# Reading a minibinder interface on a MerR family regulator

The target is a bacterial MerR family transcriptional regulator, or possibly one domain of it: MASRPVTLPADLVELLDDAALDLHGLARACAMSPEWVLARVEAGVLQPLHGGVATEWRFASLSLRRARRIAQLERVFDADPQLAALTADLMEEVIALRQRLGA

The starting design is an 84-residue minibinder: MSRKEFESIARLSEFLGGKLKDNPELAEVLTKLIVAGIAASSDENKAYAYMHKVFVKGYKLYKKGEFNPEKFIEWAEEERKKFQ

Predicted complex (target, then binder):
Amino acid sequence: MASRPVTLPADLVELLDDAALDLHGLARACAMSPEWVLARVEAGVLQPLHGGVATEWRFASLSLRRARRIAQLERVFDADPQLAALTADLMEEVIALRQRLGA
Amino acid sequence: MSRKEFESIARLSEFLGGKLKDNPELAEVLTKLIVAGIAASSDENKAYAYMHKVFVKGYKLYKKGEFNPEKFIEWAEEERKKFQ
């Protein structure tokens, strides 16, 4: 029986997340190519749950919304990948603020 | 303005100040515009679309050395009407 790493948050999320995606699944969900996903992981814009070779990458379903946002920002707003990632970070912060302001 | 509203503005200001440390005026302007856009809109998708448009345009102008706060605020406030 292969020993699993004990209970880091990413390992637990992957274990409990039956919607986690592989490279091709994430690409399809973002309406982007697998090459796009690979380039954005290499650039540090997208983060798989575990390192290693690309065929083994899994992406949490919780991060899918962020990945789709980055893809949209690149396509619609002609944002370079780093600006798209920064804007996605801001989006996450604004969602939290909207909840606090009662909107 | 409630205490929670002050704290939320301060947190967004701190976030943008960190991300835009080379231009604190841009960070301040964007904070005020984004907060105003959130407060003005009852539609979550409109608020997010406004935020995307304002942030991306302001950042691109800043990177080109073309950011003029007064002109940008005028444009952003007029643009906000489309997202209410």

The site runs along a target helix with an exposed, largely hydrophobic stripe: Leu83, Leu86, Thr87, Leu90, Met91, Val94, Ile95 and Leu97. Asp89, Glu93, Arg98 and Arg100 form a charged rim, and Leu73 and Phe77 sit on a neighboring helix. The binder meets this surface mainly with helices 1 and 3.

All structures and binding effects here come from computation, not measurement. Each variant is made from, and compared with, the best design so far, called the template.

## Helix 3 and the hydrophobic stripe

Lys53Ile, on binder helix 3, leaves predicted affinity about the same. Lysine only grazes the target's Phe77, while isoleucine rests against the ring. That added contact brings no clear benefit, and the template keeps Lys53.

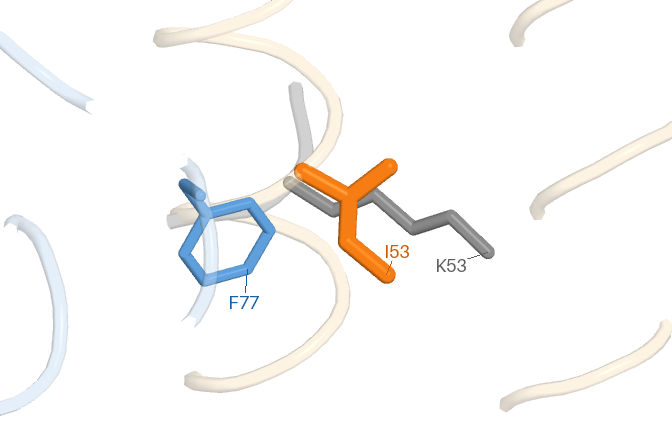
Lys53Ile beside target Phe77, with the old side chain in gray, the new one in orange and the target in blue. Only one of the repeated predictions is pictured each time, with dashes for its possible hydrogen bonds; some don't hold up in repeat predictions, and the text doesn't count them.

Phe55Ile is predicted to bind more weakly. Phe55 lies across the target's Leu83, Leu86, Thr87 and Leu90, and the variant has no reliable pose. The smaller side chain may leave a gap that nothing else in this template makes up for.

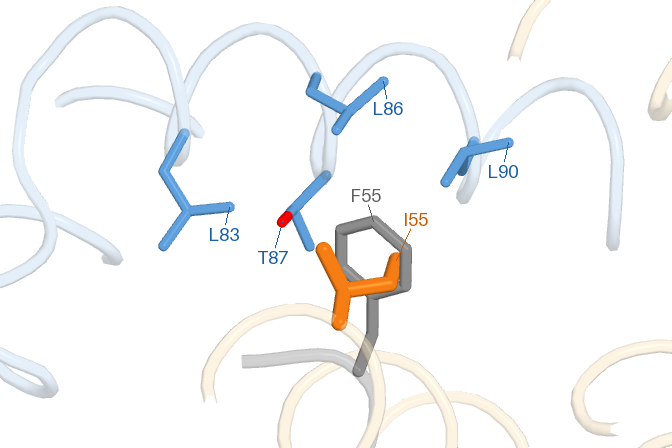
Phe55Ile with target Leu83, Leu86, Thr87 and Leu90.

Phe55Met also gives a predicted loss, and again the binder's placement is uncertain. Methionine is long and flexible, but hydrophobicity alone apparently cannot replace the ring here. Phe55 stays.

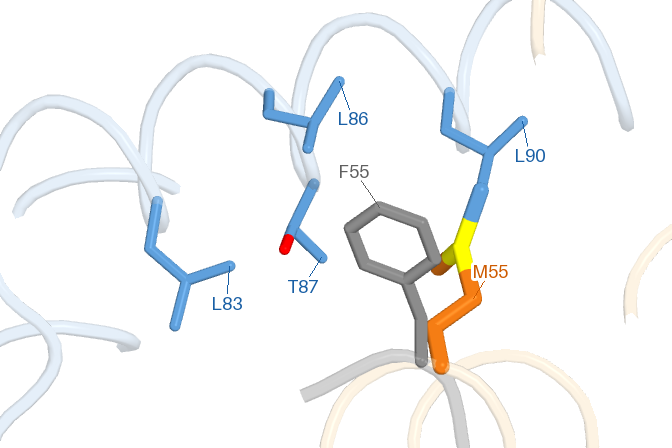
Phe55Met facing target Leu83, Leu86, Thr87 and Leu90.

## Helix 1 and the charged rim

With Leu12Lys, predicted affinity decreases. Leu12 only brushes the target's Leu90 and Leu97, so lost contacts hardly explain why the variant cannot be placed with confidence. A charge may be unwelcome so near those leucines, or may disturb the binder's own packing.

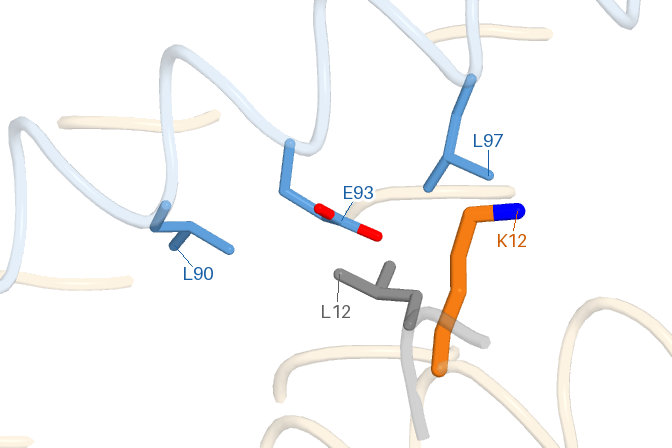
Leu12Lys laid onto the template's pose, with target Leu90, Glu93 and Leu97.

Lys19Arg performs on a par with the template in silico. Either side chain leans on the target's Leu86 and forms a salt bridge with Asp89, so the two seem to do the same job. The edit is not kept here.

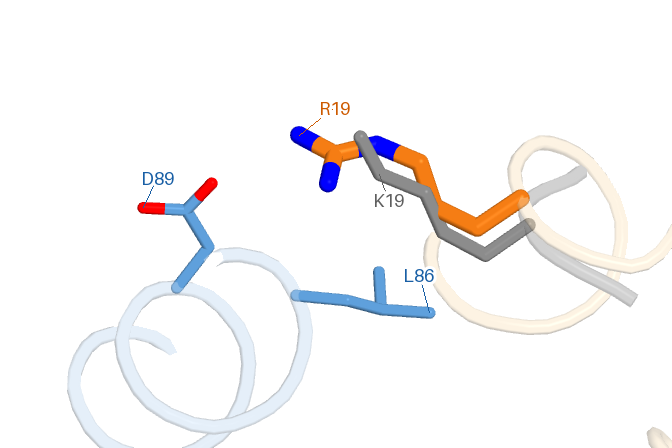
Lys19Arg next to target Leu86 and Asp89.

Glu7Arg makes no real difference to predicted binding. Glutamate has only marginal contact with the target's Arg100, and arginine finds no lasting partner. The position seems peripheral enough to tolerate a charge reversal, and Glu7 remains.

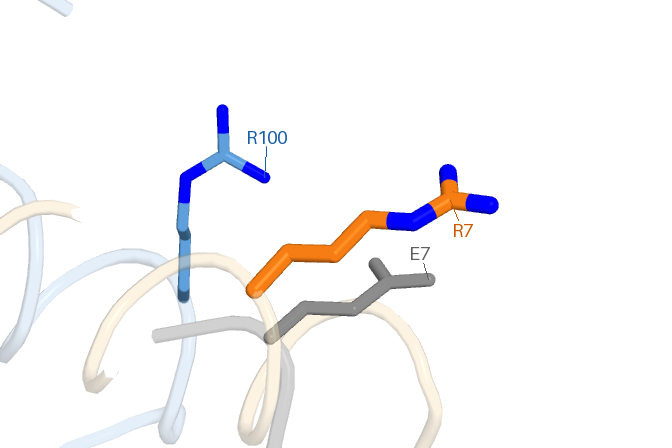
Glu7Arg near target Arg100.

## Along the face of helix 3

Tyr59Trp is expected to be a weaker binder. Tyr59 sits against the target's Leu83 and Leu86, whereas the tryptophan variant yields no trustworthy pose. Its larger ring system may not fit this end of the stripe.

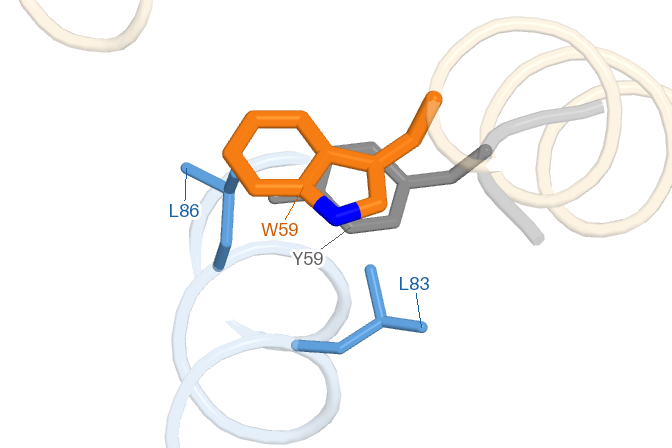
Tyr59Trp with target Leu83 and Leu86.

Tyr48Leu brings a large predicted gain and becomes the template. Tyrosine contacts the target's Met91, Ile95 and Arg98; leucine trades Arg98 for Val94, giving it wholly nonpolar partners. A compact aliphatic side chain plausibly fits this patch better. Elsewhere, binder Glu44 reaches target Ile95, while binder Lys60 loses its contact with target Leu83 and its hydrogen bonds to the backbone of Phe77 and Asp78.

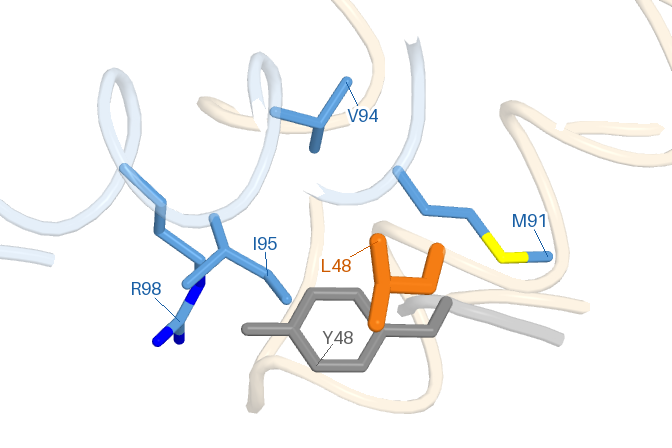
Tyr48Leu among target Met91, Val94, Ile95 and Arg98.

Together, Arg11Glu, Leu48Lys and Phe55Glu cause a large predicted loss, with no dependable pose. Glu11 could in principle relieve repulsion between binder Arg11 and target Arg100, but the other edits put charges where Leu48 and Phe55 cover the stripe. Burying those charges is the likely cost, though no edit is isolated.

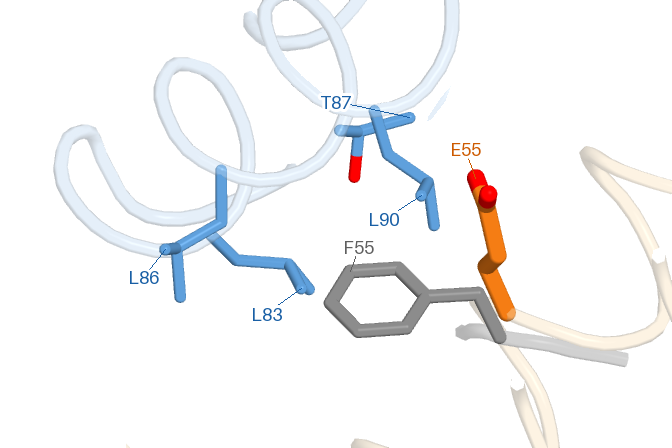
Phe55Glu laid onto the template's pose, with target Leu83, Leu86, Thr87 and Leu90.

Phe55Ile, now on the Leu48 template, underperforms in silico. This time there is a pose to read: isoleucine keeps the target's Leu86 and Thr87 but misses Leu83 and Leu90. Binder Glu44 and Leu48 lose packing too. New salt bridges, from binder Lys19 to target Asp89 and binder Glu44 to target Arg69, apparently do not compensate.

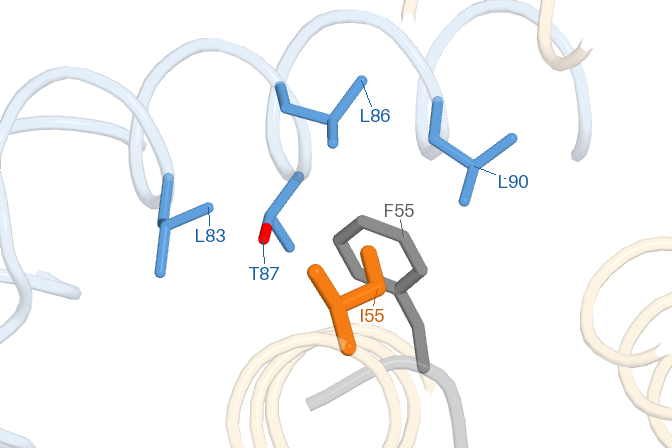
Phe55Ile on the Leu48 template, with target Leu83, Leu86, Thr87 and Leu90.

## Around the target's Phe77

His52Gln is predicted to bind far more tightly and is carried forward. Both side chains touch the target's Leu73, Phe77 and Met91, and glutamine gives up Thr87. The new contacts appear nearby: binder Val56 meets Phe77, and binder Lys60 regains its hydrogen bonds to the target backbone. Replacing a rigid ring with a flexible, neutral side chain may let helix 3 settle better.

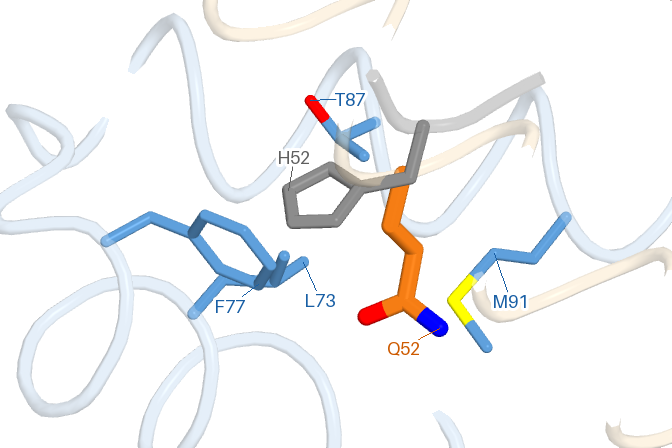
His52Gln with target Leu73, Phe77, Thr87 and Met91.

With Gln52Glu, predicted affinity decreases sharply. Glutamate keeps the target's Leu73 and Phe77, leaves Met91 and forms a salt bridge with Arg69. Since the two side chains are nearly the same shape, charge is the probable cause. Stripping water from a carboxylate beside hydrophobic residues can cost more than a salt bridge returns.

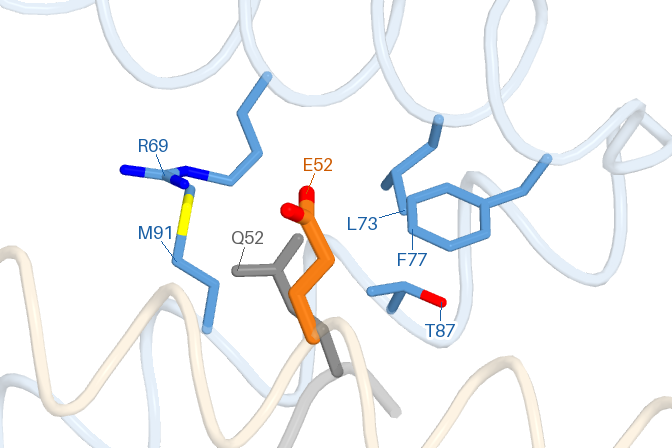
Gln52Glu with target Arg69, Leu73, Phe77, Thr87 and Met91.

The combination of Asp43Gln, Tyr59Val and Lys60Met is expected to bind about as well as the template, and is not adopted. Position 43 still skims the target's Arg98. Val59 and Met60 both retain contact with target Leu83, but methionine cannot make lysine's hydrogen bonds. New packing by binder Ala47, Lys53 and Val56 may offset the losses.

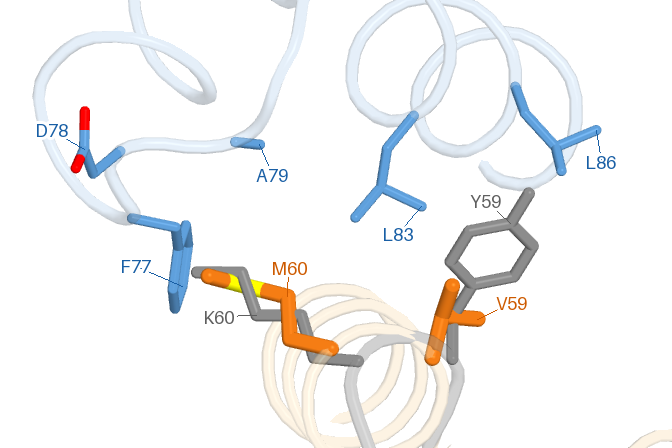
Lys60Met and Tyr59Val with target Phe77, Asp78, Ala79, Leu83 and Leu86.

## The middle of the site and its edges

A variant with Lys19Arg, Ala47Leu and Phe55Val outperforms the template in silico and replaces it. Arg19 makes a salt bridge with the target's Asp89, which Lys19 lacks in the outgoing template. Leu47 lies against target Val94 and Arg98, where alanine scarcely reaches Arg98. Val55 holds on to Thr87 alone.

The leucines that Phe55 covered gain other partners: binder Leu20, Ile34 and Val56 now touch target Leu86, Leu90 and Leu83, respectively. That shared coverage may explain why a small residue at 55 is tolerated here, but the gain cannot be assigned to any single edit.

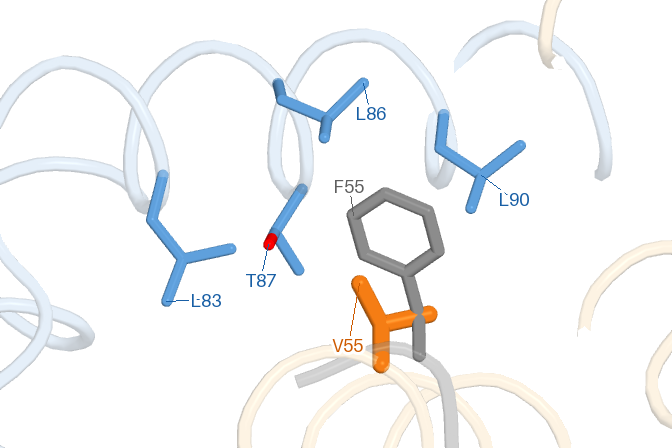
Phe55Val with target Leu83, Leu86, Thr87 and Leu90.

Lys4Asn, Gln52Val and Val56Tyr add up to a predicted loss. Asn4 hydrogen-bonds to the target's Arg100, which lysine hardly touches. Val52 swaps target Met91 for Thr87, and Tyr56 extends its position's reach to Leu73 and Thr87. However, binder Lys60 loses its bonds to the target backbone, and binder Glu44 leaves target Arg98. The bulky tyrosine or the missing glutamine might shift helix 3, but their effects cannot be separated.

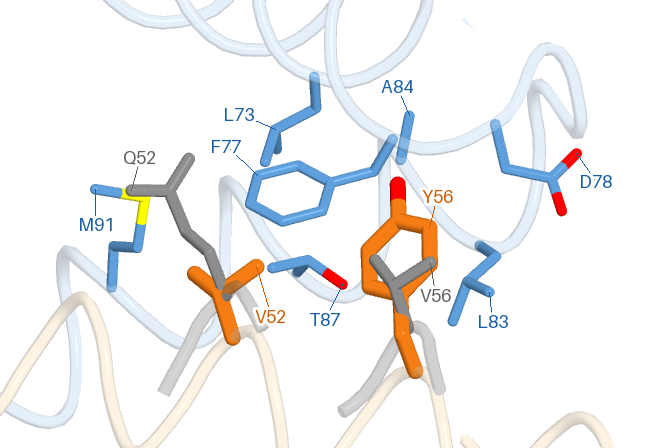
Val56Tyr and Gln52Val with target Leu73, Phe77, Asp78, Leu83, Ala84, Thr87 and Met91.

Lys60His leaves predicted binding essentially unchanged, so lysine stays. Histidine gives up the hydrogen bonds to the target's Phe77 and Asp78 and makes only glancing contact there. Those bonds therefore look dispensable, and may be more a sign of how the helix sits than a source of affinity.

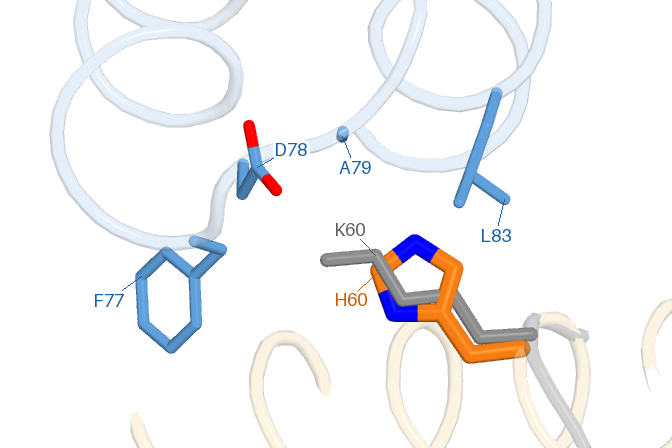
Lys60His near target Phe77, Asp78, Ala79 and Leu83.

Asp43Leu, in a binder loop, is neutral in silico and is not kept. Both side chains lie just at the fringe of the target's Arg98, so leucine seems to have little surface to bury.

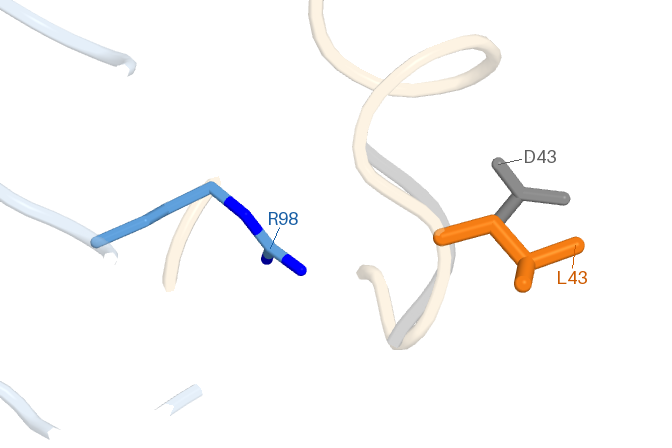
Asp43Leu near target Arg98.

## The interface as a whole

The best design carries Lys19Arg, Ala47Leu, Tyr48Leu, His52Gln and Phe55Val. Its modelled interface is confident, and it is predicted to bind far more tightly than the starting design.

Its sequence is: MSRKEFESIARLSEFLGGRLKDNPELAEVLTKLIVAGIAASSDENKLLAYMQKVVVKGYKLYKKGEFNPEKFIEWAEEERKKFQ

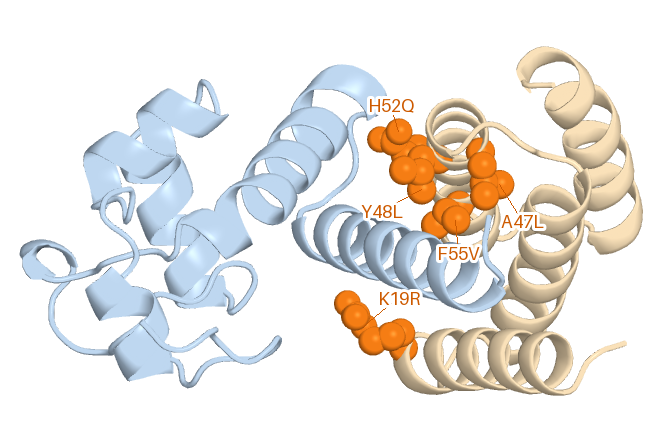
The final complex, with the target in pale blue, the binder in pale orange and side chains that differ from the start as orange spheres.

The predictions favor continuous nonpolar cover of the target's stripe, supplied by binder Phe15, Leu16, Leu20, Ile34 and Ile38 together with Leu47, Leu48, Met51, Val55, Val56 and Tyr59 on helix 3. The clearest preferences are for leucine over tyrosine at 48, against target Met91 and Ile95, and for neutral glutamine at 52, against target Leu73, Phe77 and Met91. Position 55 favors phenylalanine when edited alone, while valine works in a combination where neighbors share its load.

At the rim, either lysine or arginine at binder position 19 can pair with target Asp89, and positions 7, 43, 53 and 60 tolerate the changes tried. The predictions argue against lysine at 12, glutamate at 52, tryptophan at 59 and, less directly, charges at 48 and 55. On this target, they favor well-fitted, uncharged packing in the center over extra salt bridges gained at its expense.